How do you hold on to a protein surface that mixes greasy side chains with bare stretches of backbone and a few charges? Oily groups gain from being covered, while polar groups pay for losing their water unless they find a partner. That is the problem posed by this site on nicotinamide-nucleotide adenylyltransferase from a Candidatus Bathyarchaeota archaeon.

The target sequence: MLQRAKGFGMGRNPLYIGRFQPVHNGHVHAIKHILSNHGCVIIAVGSSLTSHEKDNPFTFGERLQMLRLAFEETGIDSGRCIVTGVPDVPAMHFLWVKIVEAMSPPFEIVYTNQPFTKRLFTEAGYEVRPIPYLEREKYSGVEIRRRILSGEDWSQLVPKKVFEYIGSIQGVERIRALTSSDEAF

The starting design, a 94-residue helical minibinder: SDEEVISKQAVLGALLKFIENYFKLVEENGLGVKEEAGEKMAEFVRKHPKYIELIKVILKIVYDELKDKDPDKAEIVKTMLKAQKKVYKEEKAQ

The predicted pose of the binder on its target:
């Protein structure tokens, strides 16, 4: 049986699930909130195998890099974080909680504001806690991608190093191309 | 490490697609594909020796969910589990 990962505290371990498409200041806020109440956090990157799509432009590896850069910039101690991925399981969606368990170290508390996620974990017997929003409509992957498409300034919605990283991988161009090519599919 | 986390995701994805593919084949052909499923699972496990235990865990989860709901799909997954055990024993013997 797996034991508590190096650097984790002795109490109950929290799980936080997000897509990080891209990592933004709302995510940083949530992680800091959890770490203010716990010694550690398990961060599950959802839809981990989905990329280069309109709503999921970035790969799992790119999202891991965004998290690392965000941690460094914002003072989140990476030694208190375990990052894992969880793929979508569309053909076996009712097994999803079991897949999360298989892909994560042991956890006892789930932090989420997503109603579907809350229902699945509550039915599985987990304690589910809400996260206070940071300007919910402003800090979202949907709003960031919308601003990229419209040419509006999105630089203040993400950590500076995440903004620069997205530029370095031609992420703006990727998002625009994926939206433009929807008609070709 | 990032490389290990990424590699684990890739193997999990391939495994889930493998399982889904054989579920479709069972729906189309019944259990006639059972022997092939075992042989192909053994090949898959040998290609991913680092993840032998992860493959077992996932197959067990899928089997336990299906054993009382869909006997044909459960039988295919059970065959896959037997193949995984066979390769595990081969790896331990080396």
């Amino acid at each position: 049986m797996l034991q508590r990962a190096k650097g984790f505290g002795m109490g109950r371990n929290p799980l936080y699930i997000g897509r990080f498409q891209p990592v933004h200041n709302g995510h940083v806020h949530a992680i800091k909130h959890i770490l203010s109440n716990h010694g550690c956090v398990i961060i599950a990157v959802g839809s981990s195998l989905t990329s280069h799509e309109k709503d999921n432009p970035f790969t799992f590896g790119e999202r891991l890099q965004m998290l690392r850069l965000a941690f460094e910039e914002t003072g989140i101690d990476s030694g208190r974080c375990i990052v894992t991925g969880v793929p979508d399981v569309p053909a076996m969606h009712f097994l999803w909680v079991k897949i999360v368990e298989a892909m994560s170290p042991p956890f006892e508390i789930v932090y989420t504001n997503q109603p579907f996620t809350k229902r699945l974990f509550t039915e599985a017997g987990y304690e589910v806690r809400p996260i206070p929003y940071l300007e919910r409509e402003k800090y979202s992957g949907v709003e960031i991608r919308r601003r990229i498409l419209s040419g509006e300034d999105w630089s203040q919605l993400v950590p500076k190093k995440v903004f620069e990283y997205i530029g370095s991988i031609q992420g703006v161009e990727r998002i625009r191309a994926l939206t433009s090519s929807d008609e070709a599919f | 490490s990032d490389e290990e986390v990424i590699s684990k995701q890739a193997v999990l994805g391939a495994l889930l697609k493998f399982i889904e593919n054989y579920f479709k084949l069972v729906e189309e052909n019944g259990l006639g594909v059972k022997e092939e499923a075992g042989e192909k699972m053994a090949e898959f496990v040998r290609k991913h020796p680092k993840y032998i235990e992860l493959i077992k865990v996932i197959l067990k989860i899928v089997y336990d969910e299906l054993k009382d709901k869909d006997p044909d799909k459960a039988e295919i997954v059970k065959t896959m589990l037997k193949a995984q055990k066979k390769v595990y024993k081969e790896e331990k013997a080396q």

All the structures here are computed, so read every effect on binding as a prediction, not a measurement.

The binder's first helix runs past target residues F60 and L64, a strand carrying G85, and a loop that includes P87 and M92. Its third helix meets the target's F94, L95, K98 and I99. Each round edits the reference, meaning the best design so far.

Round one is K8M, in the first helix, where the lysine rests against the target's M103. It yields a binder predicted to grip less firmly than the reference. Methionine keeps that contact, and binder D2 gains a salt bridge to target R68, so the contacts don't explain the loss. K8 stays.

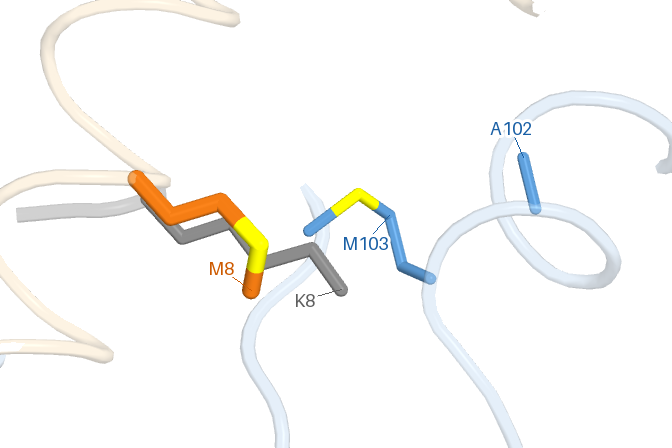
K8M beside target A102 and M103, with the old side chain in gray, the new one in orange and target residues in blue. These views use one predicted model apiece and draw its polar contacts as dashes; the discussion ignores those that don't recur across predictions.

Round two tries E65I in the third helix, where the glutamate lies against target F94. This binder is expected to bind more weakly. Isoleucine touches both F94 and L95, but the extra contact doesn't pay. Perhaps glutamate suits a partly wet position, with the target's K98 nearby.

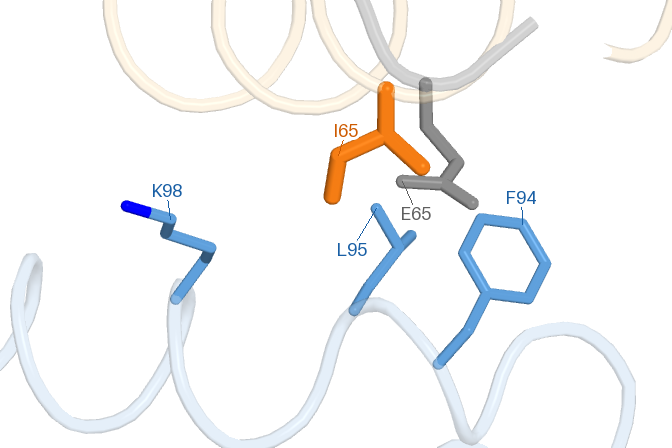
E65I with target F94, L95 and K98.

Round three makes V5L, at a first-helix valine that touches target F60. In the model it produces much tighter binding, and the design becomes the reference. Leucine reaches L64 as well as F60, and the D2 salt bridge to R68 appears. That bridge also came with the weaker K8M, so the likelier cause is the longer side chain covering more of this oily patch.

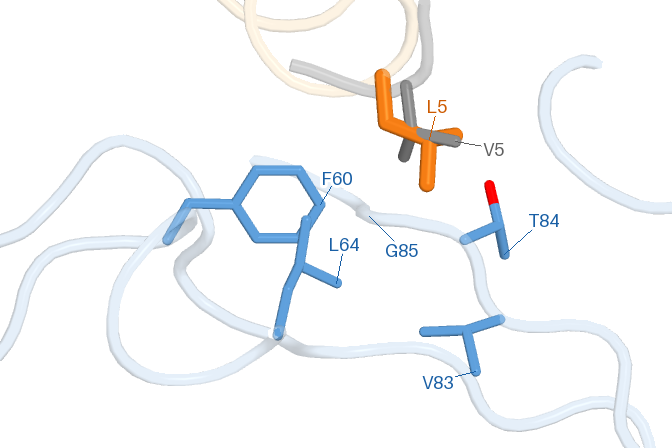
V5L with target F60, L64 and the strand from V83 to G85.

Round four is E20M, further along that helix, where glutamate meets target A91. The computed affinity is about unchanged. Methionine adds a contact with M92, but covering more of this loop seems to earn little, and E20 remains.

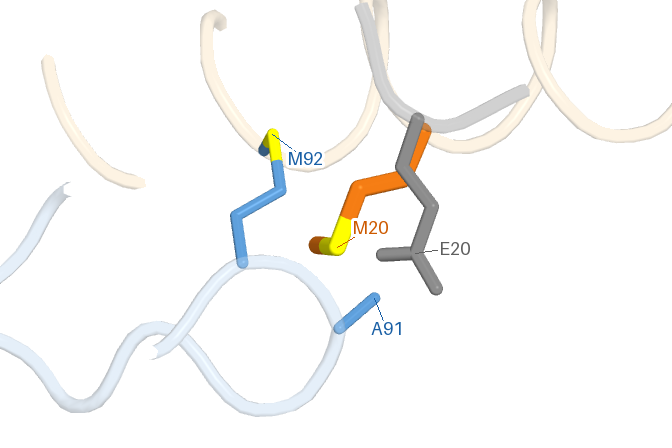
E20M next to target A91 and M92.

In round five, I58F replaces a third-helix isoleucine that sits against target I99. The predicted grip is weaker than the reference's. Phenylalanine touches I99, A102 and M103, yet more contacts need not mean a better fit. The rigid ring may crowd the two helices.

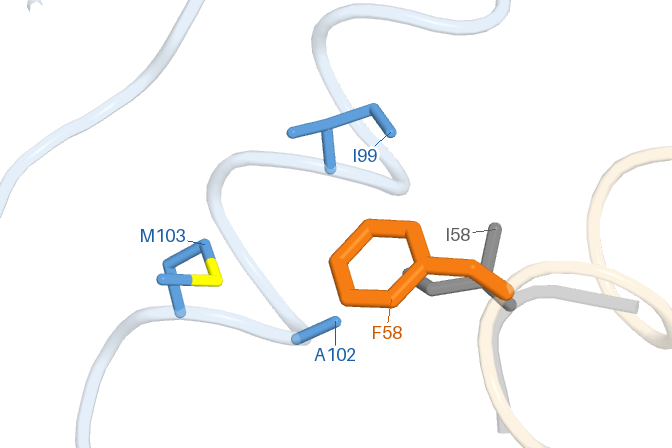
I58F facing target I99, A102 and M103.

Round six tests Q9K. This first-helix glutamine hydrogen-bonds to target S48 and the backbone of G85, and also nestles against L49 and F60. The lysine version is predicted to bind far more weakly, and the model cannot place it on the target with confidence. A long, charged side chain is probably costly to bury here, and Q9 stays.

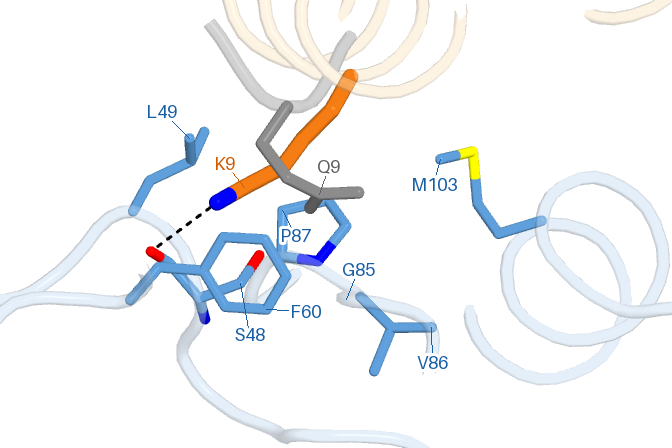
Q9K among target S48, L49, F60, G85 and P87.

Round seven makes L5H, at the leucine spanning target F60 and L64. Modelled binding becomes much looser. Histidine touches only F60, while binder D2 loses both L64 and its salt bridge, and binder E65 loses L95. A polar ring seems a poor substitute for leucine on this greasy patch.

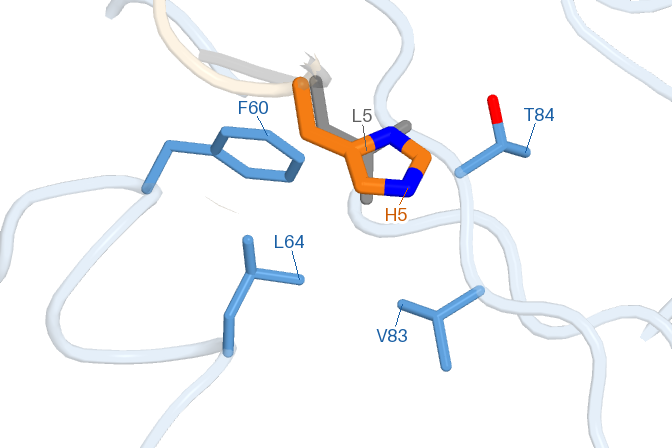
L5H with target F60, L64, V83 and T84.

Round eight is Q9V, at the glutamine with hydrogen bonds to target S48 and G85. The prediction is a gain in affinity, making this the new reference. Valine gives up both bonds but stays against L49, F60 and G85, and binder L5 now reaches T84. Those bonds may have barely repaid the cost of drying out the glutamine, a cost that a compact hydrocarbon avoids.

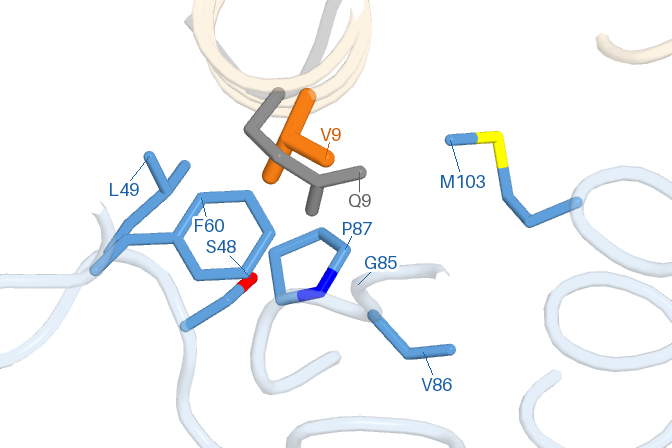
Q9V among target S48, L49, F60, G85 and P87.

Round nine brings E20A, trimming the glutamate beside target A91. The resulting binder is expected to grip about as firmly as the reference. Alanine touches P90 instead, while binder V9 picks up P87 and binder L16 picks up M92. With methionine also neutral, position 20 looks tolerant, and the glutamate is kept.

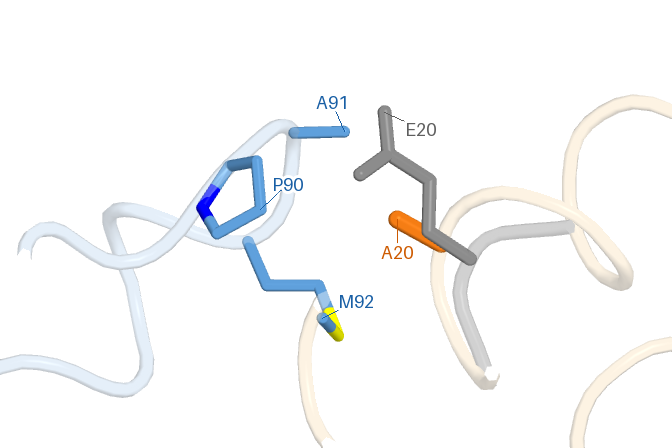
E20A near target P90, A91 and M92.

Round ten tries P71S in the fourth helix, where the proline makes no lasting contact with the target. The binder is predicted to bind about as strongly as before. Serine is also out of reach, which is likely why little changes. The edit is not adopted.

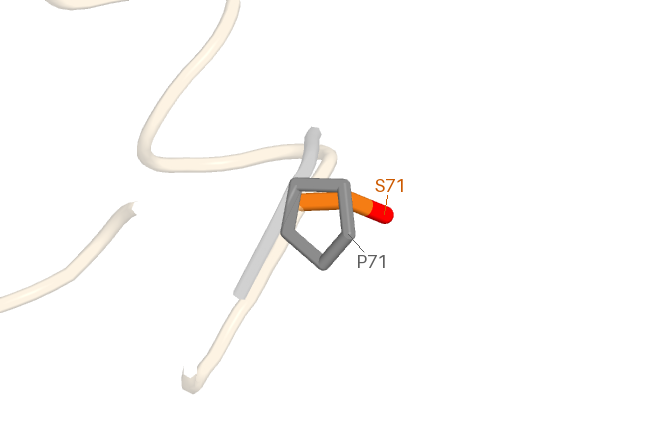
P71S, with no target residue close enough to draw.

Round eleven pairs L5F with V9Y. The leucine touches target F60, L64 and T84, and the valine touches L49, F60 and G85. Together the edits produce far looser predicted binding, with no reliable bound arrangement. Two rings one helical turn apart may overfill the space around F60, though neither can be blamed individually.

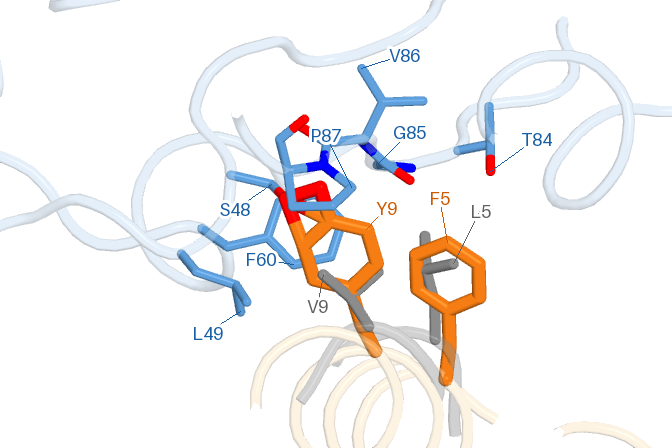
L5F and V9Y with target L49, F60, T84, G85 and P87.

Round twelve combines L12A and L66F. In the first helix, L12 touches target P87 and M103, while L66 in the third has no consistent partner on the target. The computed affinity rises, and both edits enter the reference. A12 keeps only M103, and F66 reaches M92 and F94. Binder V9 gains P87 and M103 and L16 gains I99, although I6 loses G61. The smaller residue may let the helix settle while the ring covers new surface, but the credit belongs to the pair.

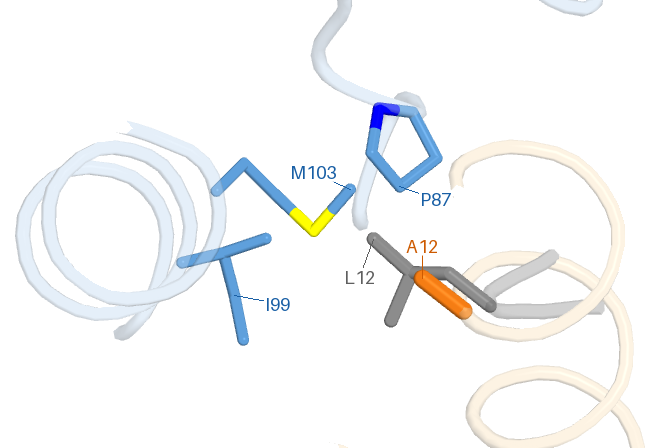
L12A with target P87, I99 and M103.

Round thirteen makes A10P and I58V. The first-helix alanine just grazes target L49, and the isoleucine rests against I99. This yields a much weaker predicted grip. Proline sits closer to L49, but V58 only brushes I99, and binder I6 loses F60. Proline may distort the helix and valine may fall short, and this round cannot separate the two effects.

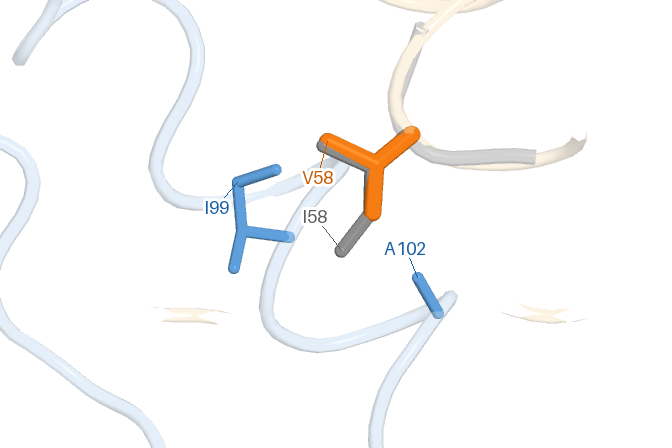
I58V beside target I99 and A102.

Round fourteen joins V62A to Y88K. The third-helix valine now only skims target M92 and L95, and the fourth-helix tyrosine has no stable contact. This binder is expected to bind about as well as the reference. Neither new residue holds on to the target, and binder I19 gains M92. There was apparently little to lose, and the reference stands.

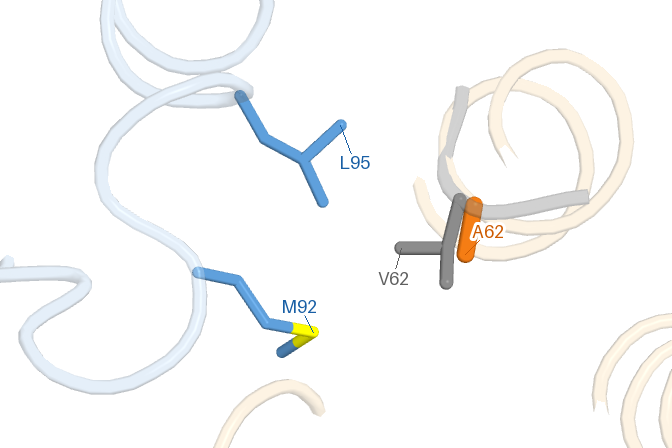
V62A with target M92 and L95.

Round fifteen tests F23A together with P71S. The first-helix phenylalanine leans on target M92, while the proline lies away from the interface. Modelled binding is roughly equivalent. A23 loses M92, S71 remains out of contact, and binder F66 loses F94. Since P71S alone was neutral, the F23 ring probably contributes little. Neither edit is carried forward.

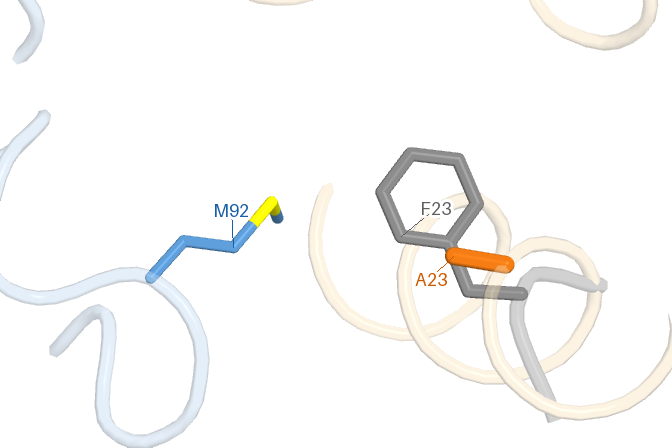
F23A next to target M92.

Round sixteen is I61W, where the third-helix isoleucine lies against target K98 and I99. The prediction is a large loss in affinity. Tryptophan keeps K98 but loses I99, suggesting that its broad ring cannot fit where the branched side chain does. I61 stays.

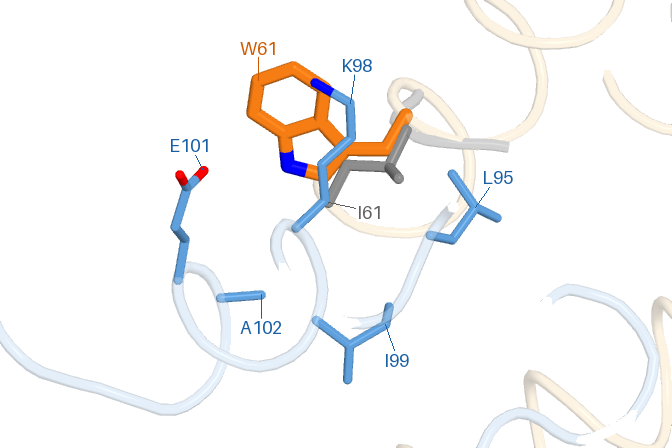
I61W with target L95, K98, I99, E101 and A102.

The best design is the one from round twelve, carrying V5L, Q9V, L12A and L66F. It has a confidently modelled interface and is predicted to bind far more strongly than the starting design.

Its sequence: SDEELISKVAVAGALLKFIENYFKLVEENGLGVKEEAGEKMAEFVRKHPKYIELIKVILKIVYDEFKDKDPDKAEIVKTMLKAQKKVYKEEKAQ

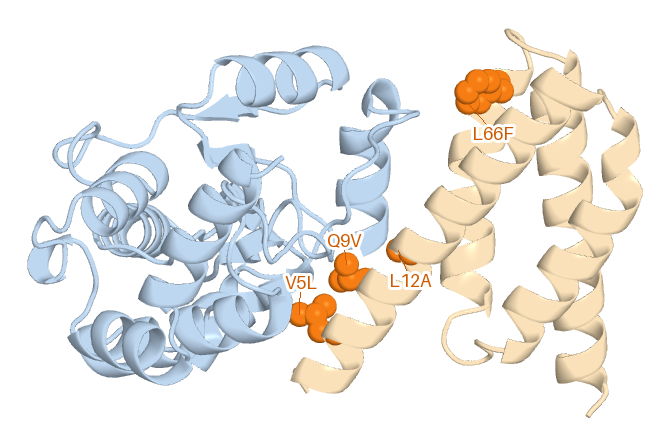
The whole final complex, with the target in pale blue, the binder in pale orange and the side chains that differ from the start as orange spheres.

What the predictions favor for this target is hydrocarbon of the right size. On the first helix, binder position 5 does best with leucine across target F60 and L64, supported by I6 and by the D2 salt bridge to R68. Position 9 prefers a compact valine against L49, F60 and G85, even over a glutamine that forms hydrogen bonds. On the third helix, isoleucines at 58 and 61 suit the surface around target I99. Alanine at 12 and phenylalanine at 66, which reaches target M92 and F94, are favored as a pair.

The predictions also favor keeping K8 and E65 over the greasy replacements tried, while positions 20, 23, 62, 71 and 88 appear more forgiving. They argue against histidine at 5, lysine at 9, aromatic rings at 58 or 61, rings at 5 and 9 together, and proline at 10 combined with valine at 58. Several edits added contacts with no predicted benefit, so on this surface the fit of a side chain seems to matter more than how many residues it touches.